Interviewer: The target is a NIPSNAP domain-containing protein from Actinomycetes, possibly just one domain: MIAELRFYTITPGHTQALLDQFTNTSLPLFAKHGIAAGGPWLRRLTKGEQLVYLLEFADEDDRQRRWTAFREDPEWREVVASGAGQVPHVAGSEIVELIR

The starting binder is a nanobody, numbered sequentially along its chain: DVQLVESGGGLVQPGGSLRLSCAYSGSTYSNLDVDWYRQAPGKERELVAGIYYFRTKYADSTNYADSVKGRFTISRDSAKNTVYLQMNSLKPEDTAVYYCNASGEDTFFFGGYWGQGTQVTVSS

Predicted starting complex, target first:
């Protein structure tokens, strides 16, 4: 089993917009593609916030297969295209991979 | 932070060729997934081609919009962190600003990183 603990540094002033996108768009797409998701949580820092969430996959082949399907989804591609030219909600990211 | 720089655009006659480059830097992942998009004046931005790295197969996979199949070729030079779009048999309809979008495992949720674009003009 592979788990990904994901930390997204939130662009200042974008916390609610990122939470809305995660809840209304990302979580439904994760569910559509059979990607088990935990969270979201907010992590408070001295200066700013991070969105934290967890994804789970059975193994490396499962992760690659599900990410490939997610990346190719027309719904997701439309989200990507619509974000062009806008200030991103996420200023940086970190992934911690956990293996059992 | 990942940065993307597109280059290679310009003015070319119908039937001509151009090679666009998308150089990326600042990534902890050497083989990002890269898409080329284009946007003509007054139109929505559209996917042109993509190149995606499959770690389990140690190989790239490619995808093309129907309008460019057989004319455009996407490729990667991993040593230079650069993705190329070779555009042959150019038509006036290919006139647009071309953008690269790069994503990897760390960028999936927020739609990746965008370059500033490079203009391609196909005109007599």
């Amino acid at each position: 089993m592979i788990a990904e603990l994901r930390f997204y540094t939130i662009t200042p002033g974008h916390t609610q917009a990122l939470l809305d996108q995660f809840t209304n768009t990302s979580l439904p797409l994760f569910a559509k593609h059979g990607i088990a998701a935990g969270g979201p949580w907010l992590r408070r820092l001295t200066k700013g916030e991070q969105l934290v969430y967890l994804l789970e996959f059975a193994d490396e082949d499962d992760r690659q297969r599900r990410w490939t399907a997610f990346r190719e989804d027309p719904e997701w591609r439309e989200v990507v295209a619509s974000g062009a030219g806008q200030v991103p909600h996420v200023a940086g990211s970190e992934i911690v991979e956990l293996i059992r | 932070d990942v940065q993307l720089v597109e280059s290679g655009g310009g003015l070319v006659q119908p039937g001509g060729s151009l090679r666009l480059s998308c150089a990326y830097s600042g990534s902890t992942y050497s083989n990002l997934d890269v898409d080329w998009y284009r946007q003509a004046p007054g139109k929505e931005r559209e996917l042109v081609a993509g190149i995606y790295y499959f770690r389990t197969k140690y190989a790239d996979s490619t995808n093309y919009a129907d309008s460019v199949k057989g004319r455009f070729t996407i490729s990667r030079d991993s040593a230079k962190n650069t993705v190329y779009l070779q555009m042959n048999s150019l038509k006036p309809e290919d006139t647009a600003v071309y953008y690269c979008n790069a994503s990897g495992e760390d960028t999936f949720f927020f739609g990746g990183y965008w370059g500033q674009g490079t203009q391609v003009t196909v005109s007599s």

How does it sit?

Designer: Structures and outcomes here are all predictions, with no affinity measurements behind them. The binder's Asp33, Asp35 and Arg55 form salt bridges with the target's Arg71, Arg77 and Glu60, respectively. CDR2 lies along a helix, while CDR3 reaches the strands and sets Phe108 against the target's Phe30, Trp67 and Phe70. Framework residues cover the target's Val80 and Ala84.

Interviewer: What happens with asparagine in place of Asp35, in CDR1?

Designer: That variant is inferior to the start by the score. Asparagine keeps the shape but lacks the charge that pairs with the target's Arg77, and no reliable pose emerges, which suggests the salt bridge matters.

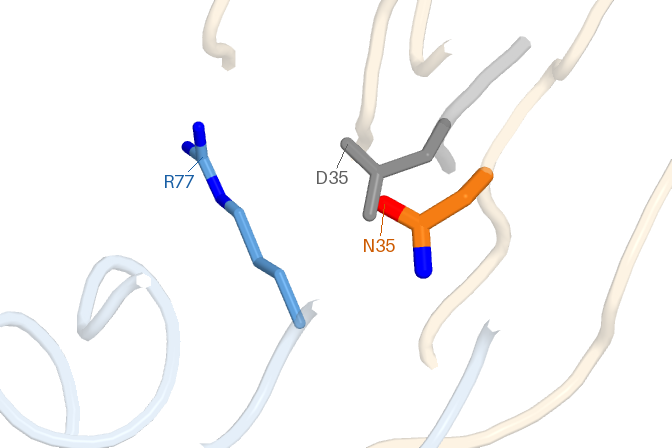
Asparagine in place of Asp35 near Arg77, with the old side chain gray, the new one orange and target residues blue. Each close-up shows one of several predicted models, with close polar atoms joined by dashes; the text counts only contacts that most of the models share.

Interviewer: And glutamate in place of Asp33, with glycine in place of Asp106 in CDR3?

Designer: By the score, the pair is inferior. Asp33 pairs with the target's Arg71, while Asp106 makes a backbone hydrogen bond to its Ser93 and rests on Ile95. Extra length at one site or flexibility at the other could hurt, but the variant's placement is too uncertain to tell.

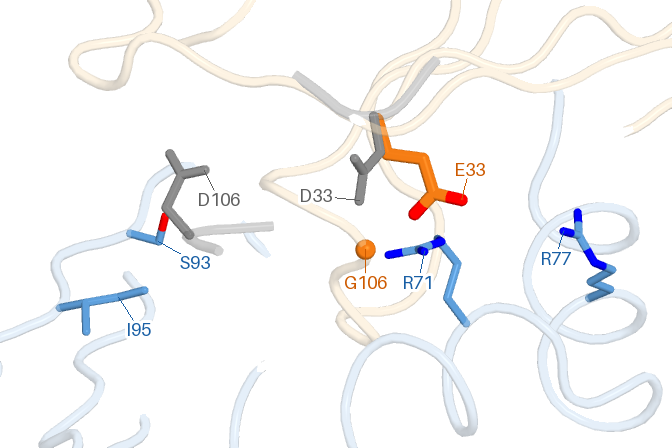
Glutamate in place of Asp33 and glycine in place of Asp106, with target Arg71, Arg77, Ser93 and Ile95.

Interviewer: What about tryptophan in place of Asp106?

Designer: It is inferior by the score, with no dependable pose. A large ring may fit poorly where aspartate lies against the target strand carrying Ser93 and Ile95.

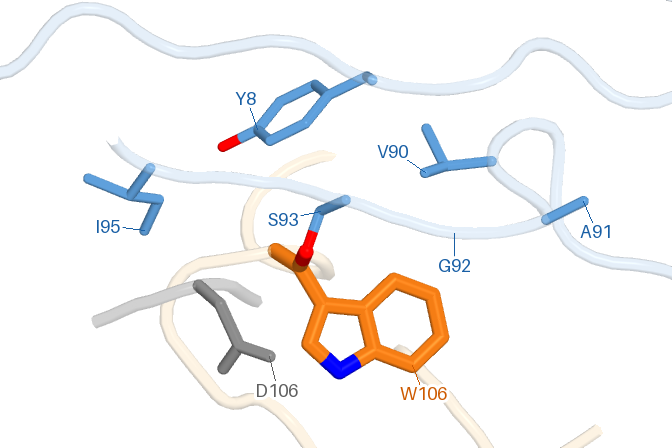
Tryptophan in place of Asp106, with target Tyr8, Val90, Ser93 and Ile95.

Interviewer: And serine in place of Asp106?

Designer: Also inferior by the score, and again the docking is uncertain. Serine is small, so bulk cannot be the whole story. Aspartate's charge or shape may help hold the loop against that strand.

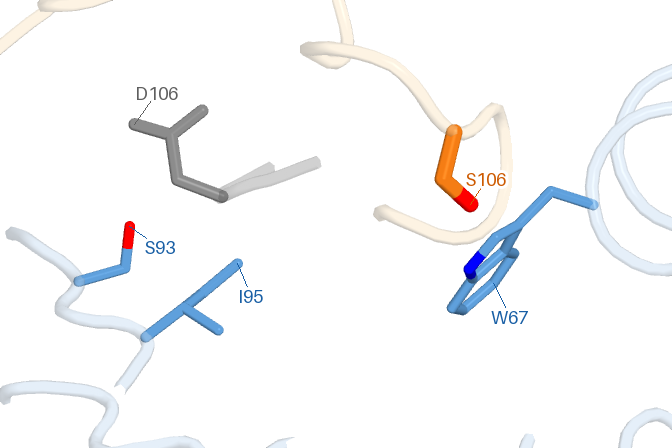
Serine in place of Asp106, with target Trp67, Ser93 and Ile95.

Interviewer: In CDR2, how does proline in place of Thr56 fare?

Designer: The score rates it inferior. Threonine rests against the target's Glu60 and Asp61, whereas the variant has no trustworthy pose. Proline restricts the backbone and removes an amide hydrogen, which may distort the loop.

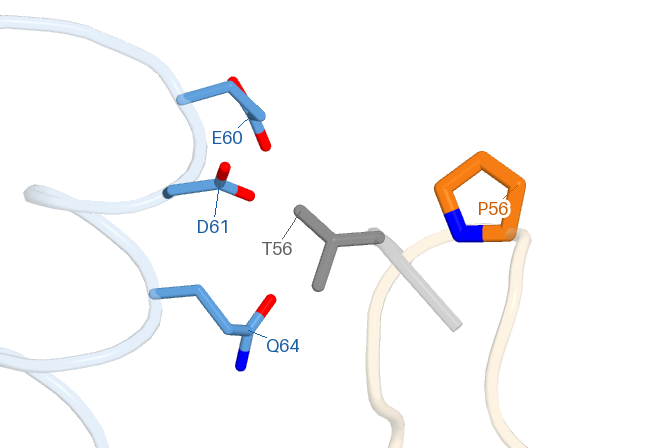
Proline in place of Thr56, with target Glu60, Asp61 and Gln64.

Interviewer: What about leucine in place of Phe54?

Designer: This variant is superior by the score and becomes the running best. Phenylalanine touches the target's Gln64 and Thr68, and leucine keeps only Gln64. The contacts don't explain the gain, though a smaller side chain may sit more easily on this polar stretch of helix.

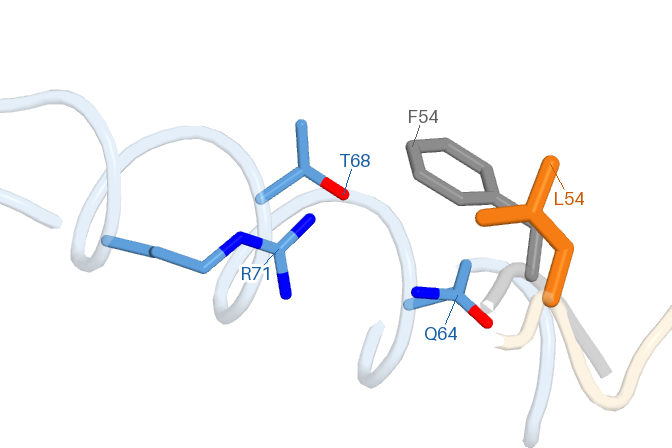
Leucine in place of Phe54, with target Gln64, Thr68 and Arg71.

Interviewer: Building on that, what of methionine in place of Asp106 and lysine in place of Thr107?

Designer: Together they are inferior by the score. In the running best, Asp106 bonds through its backbone to the target's Tyr8 and rests on Ile95; methionine lies against Ser93 instead. Thr107 only grazes the target, while lysine reaches its Trp67 and makes a backbone bond to Arg6. The binder shifts and its Glu105 loses a bond to Arg6, so the new contacts may merely displace old ones.

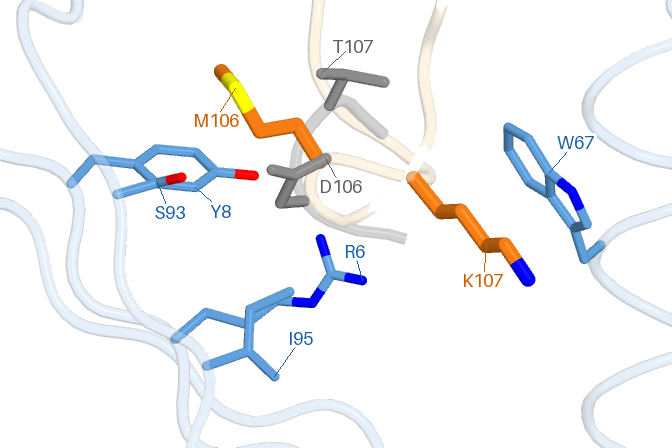
Methionine in place of Asp106 and lysine in place of Thr107, with target Arg6, Tyr8, Trp67, Ser93 and Ile95.

Interviewer: And methionine in place of Asp33, with leucine in place of Gly104?

Designer: Far inferior by the score. Methionine touches the target's Arg71 but gives up aspartate's salt bridge to it and hydrogen bond to Trp67. Gly104 brushes that tryptophan, while leucine finds no lasting contact. The pose moves and CDR2 loses hydrogen bonds, though neither change can be blamed alone.

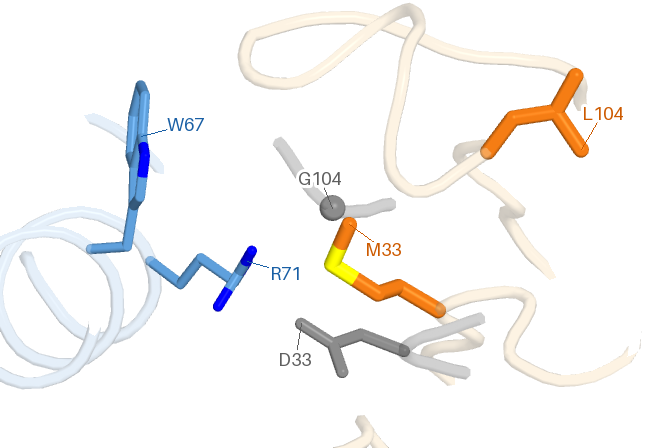
Methionine in place of Asp33 and leucine in place of Gly104, with target Trp67 and Arg71.

Interviewer: What does threonine in place of Arg55 do?

Designer: It leaves the design far inferior by the score, with no convincing pose. In the running best, this arginine bridges to the target's Glu60 and Glu97 and bonds through its backbone to Gln64. Short, neutral threonine cannot make those salt bridges, which probably outweigh the repulsion from the target's nearby Arg63.

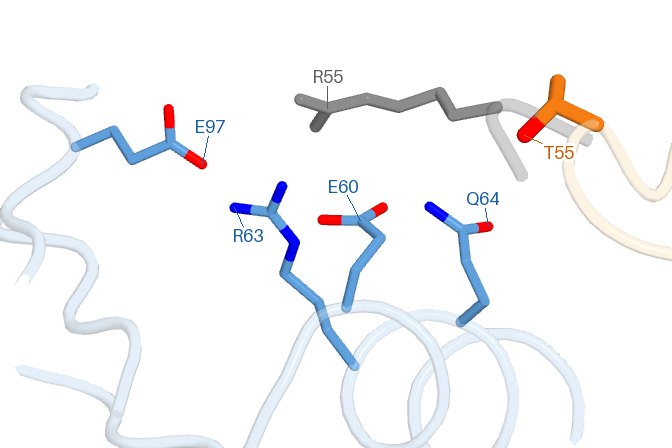
Threonine in place of Arg55, with target Glu60, Arg63, Gln64 and Glu97.

Interviewer: How about isoleucine in place of Tyr29 and aspartate in place of Tyr53, in CDR1 and CDR2?

Designer: The score puts that variant far inferior, and its placement is unresolved. These tyrosines only skim the target's Ile95 and Gln64, respectively, so their contacts don't account for it. One or both rings may support the binder's own loops.

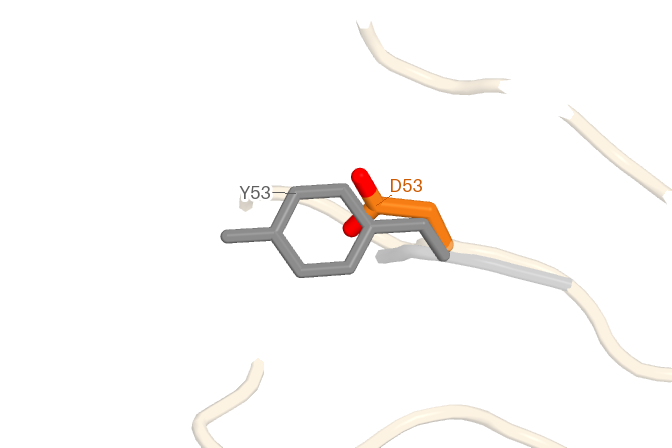
Aspartate in place of Tyr53, with no target residue close enough to draw.

Interviewer: And glycine in place of Glu105, with tyrosine in place of Phe109?

Designer: That combination is inferior by the score. Glycine keeps the backbone bond to the target's Arg6 and removes a repulsion from Glu4, but forfeits a salt bridge with Arg63. Phe109 nestles among the target's Tyr8, Leu18, Phe22, Ser26 and Leu51, while tyrosine lies against Ser93 in a shifted pose. Its hydroxyl may suit that largely hydrophobic patch poorly, although the effects cannot be separated.

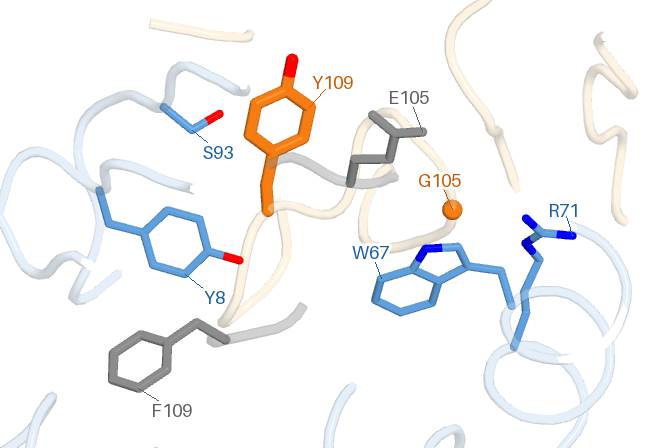
Glycine in place of Glu105 and tyrosine in place of Phe109, with target Tyr8, Trp67, Arg71 and Ser93.

Interviewer: What about arginine in place of Phe108?

Designer: Far superior by the score, it becomes the running best, carrying Leu54 along. Phe108 contacts the target's Arg6, Phe30, Leu55, Trp67 and Phe70. Arginine keeps only Trp67, where its positive charge could interact favorably with the ring. The binder's Phe109 takes over the vacated site, and its Asp106 gains a backbone bond to Arg6. That rearrangement plausibly lets the loop fit better.

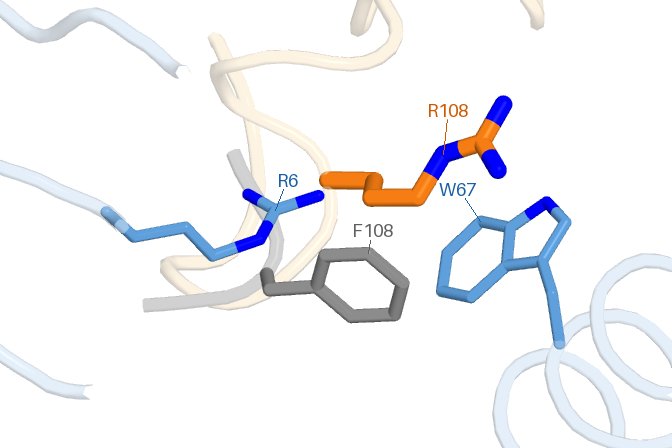
Arginine in place of Phe108, with target Arg6 and Trp67.

Interviewer: From there, what of aspartate in place of Glu105?

Designer: By the score it is far inferior. Both residues make the backbone bond to the target's Arg6, although the binder's Asp106 loses its own. The shorter side chain may unsettle the loop, but the contacts hardly explain so large a drop.

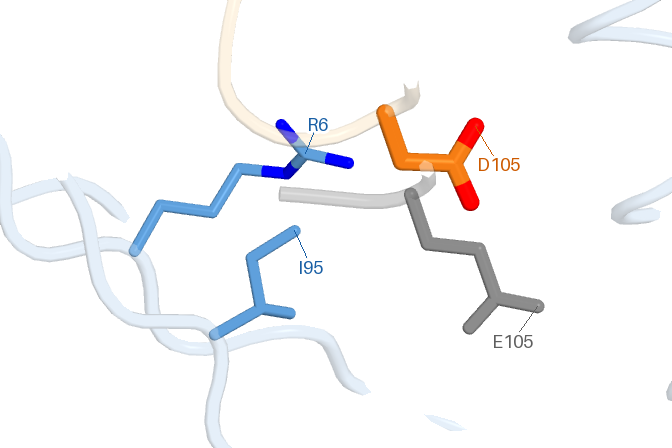
Aspartate in place of Glu105, with target Arg6 and Ile95.

Interviewer: And isoleucine in place of Phe109?

Designer: That variant is far inferior by the score. Isoleucine keeps the target's Phe30 and picks up its Tyr8 and Tyr53, but loses Arg6, Leu55, Trp67 and Phe70. A flat ring seems to fill this aromatic site better than a smaller, branched chain.

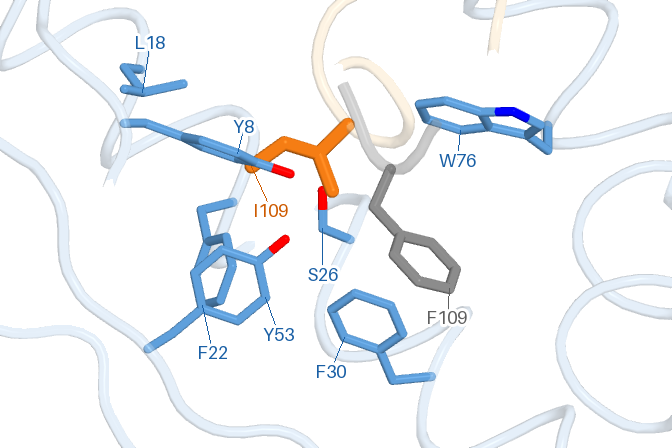
Isoleucine in place of Phe109, with target Tyr8, Phe22, Phe30 and Tyr53.

Interviewer: How does histidine in place of Arg108 compare?

Designer: It comes out far inferior by the score. Histidine still touches the target's Trp67 and adds a hydrogen bond to Arg6, but the binder's Asp106 and Phe109 lose contact with that arginine, and Asp33 loses its bond to Trp67. Shorter and mostly neutral, histidine may not sustain the same loop arrangement.

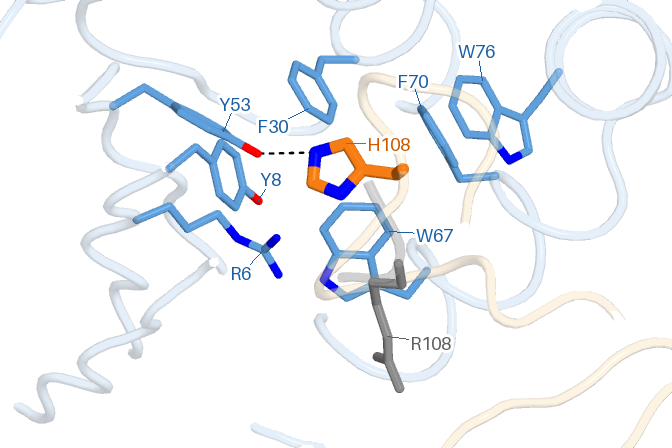
Histidine in place of Arg108, with target Arg6, Tyr8, Phe30 and Trp67.

Interviewer: What about proline in place of Leu54, with glutamine in place of Arg108?

Designer: The pair is far inferior by the score. Proline gives up leucine's contact with the target's Gln64, and the binder's Arg55 loses its bridge to Glu60. Glutamine stays against the target's Trp67 but has no charge. A distorted CDR2, the missing charge or both could be responsible.

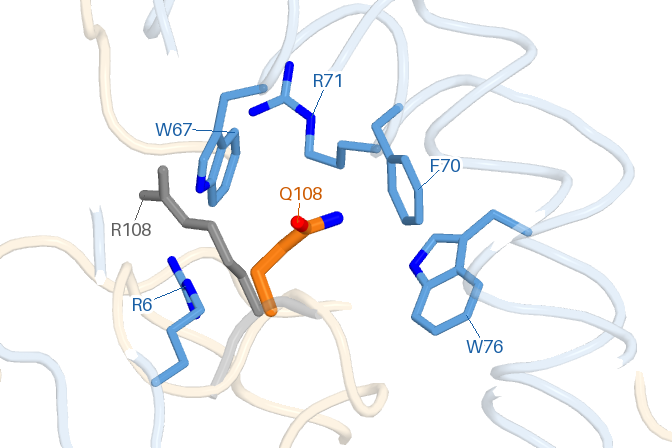
Glutamine in place of Arg108, with target Arg6, Trp67, Phe70 and Arg71.

Interviewer: And phenylalanine in place of Tyr29, with glutamate in place of Tyr52?

Designer: This variant is superior by the score, and both changes are kept. Position 29 goes from grazing the target's Ile95 to no steady contact. Tyr52 leans on the target's Arg71 and bonds to Arg77; glutamate stays against Arg71 and bonds to Gln64 and Thr68, though it approaches the like-charged Glu72. The binder's Asp35 and Ile51 gain a salt bridge and a backbone bond, respectively, to Arg71, while its Asp106 loses the bond to Arg6. The richer polar network may explain the gain, but neither change is tested alone.

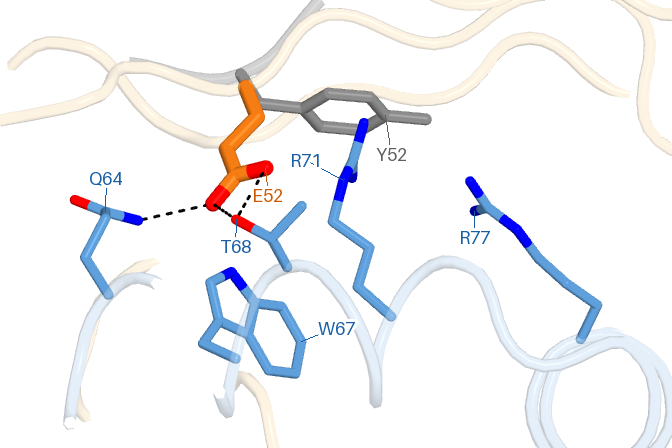
Glutamate in place of Tyr52, with target Gln64, Thr68, Arg71 and Arg77.

Interviewer: Which design is best overall?

Designer: That last variant, which carries Phe29, Glu52, Leu54 and Arg108: DVQLVESGGGLVQPGGSLRLSCAYSGSTFSNLDVDWYRQAPGKERELVAGIEYLRTKYADSTNYADSVKGRFTISRDSAKNTVYLQMNSLKPEDTAVYYCNASGEDTRFFGGYWGQGTQVTVSS

It is far superior to the start by the score, and its interface is predicted with confidence.

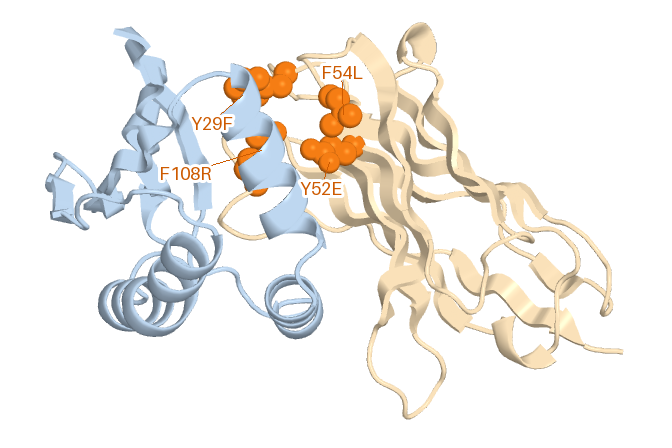
The final complex, with the target pale blue, the binder pale orange and side chains that differ from the start as orange spheres.

Interviewer: What does this target want from a binder?

Designer: The predictions favor arginine at binder position 108 against the target's Trp67, with phenylalanine at 109 filling the site around Phe30, Leu55 and Phe70. Glutamate at 105 and aspartate at 106 hold CDR3 along the strands, while the binder's Phe110 and framework cover the target's Val90, Val80 and Ala84.

Along the helices, they favor complementary polar groups: aspartate at binder position 35 for the target's Arg71 and Arg77, arginine at 55 for its Glu60, and probably aspartate at 33 and glutamate at 52 for hydrogen bonds. Leucine is preferred to phenylalanine at 54. They argue against neutralizing those salt bridges, putting proline in CDR2, replacing Asp106, or shortening the side chains at 105, 108 and 109.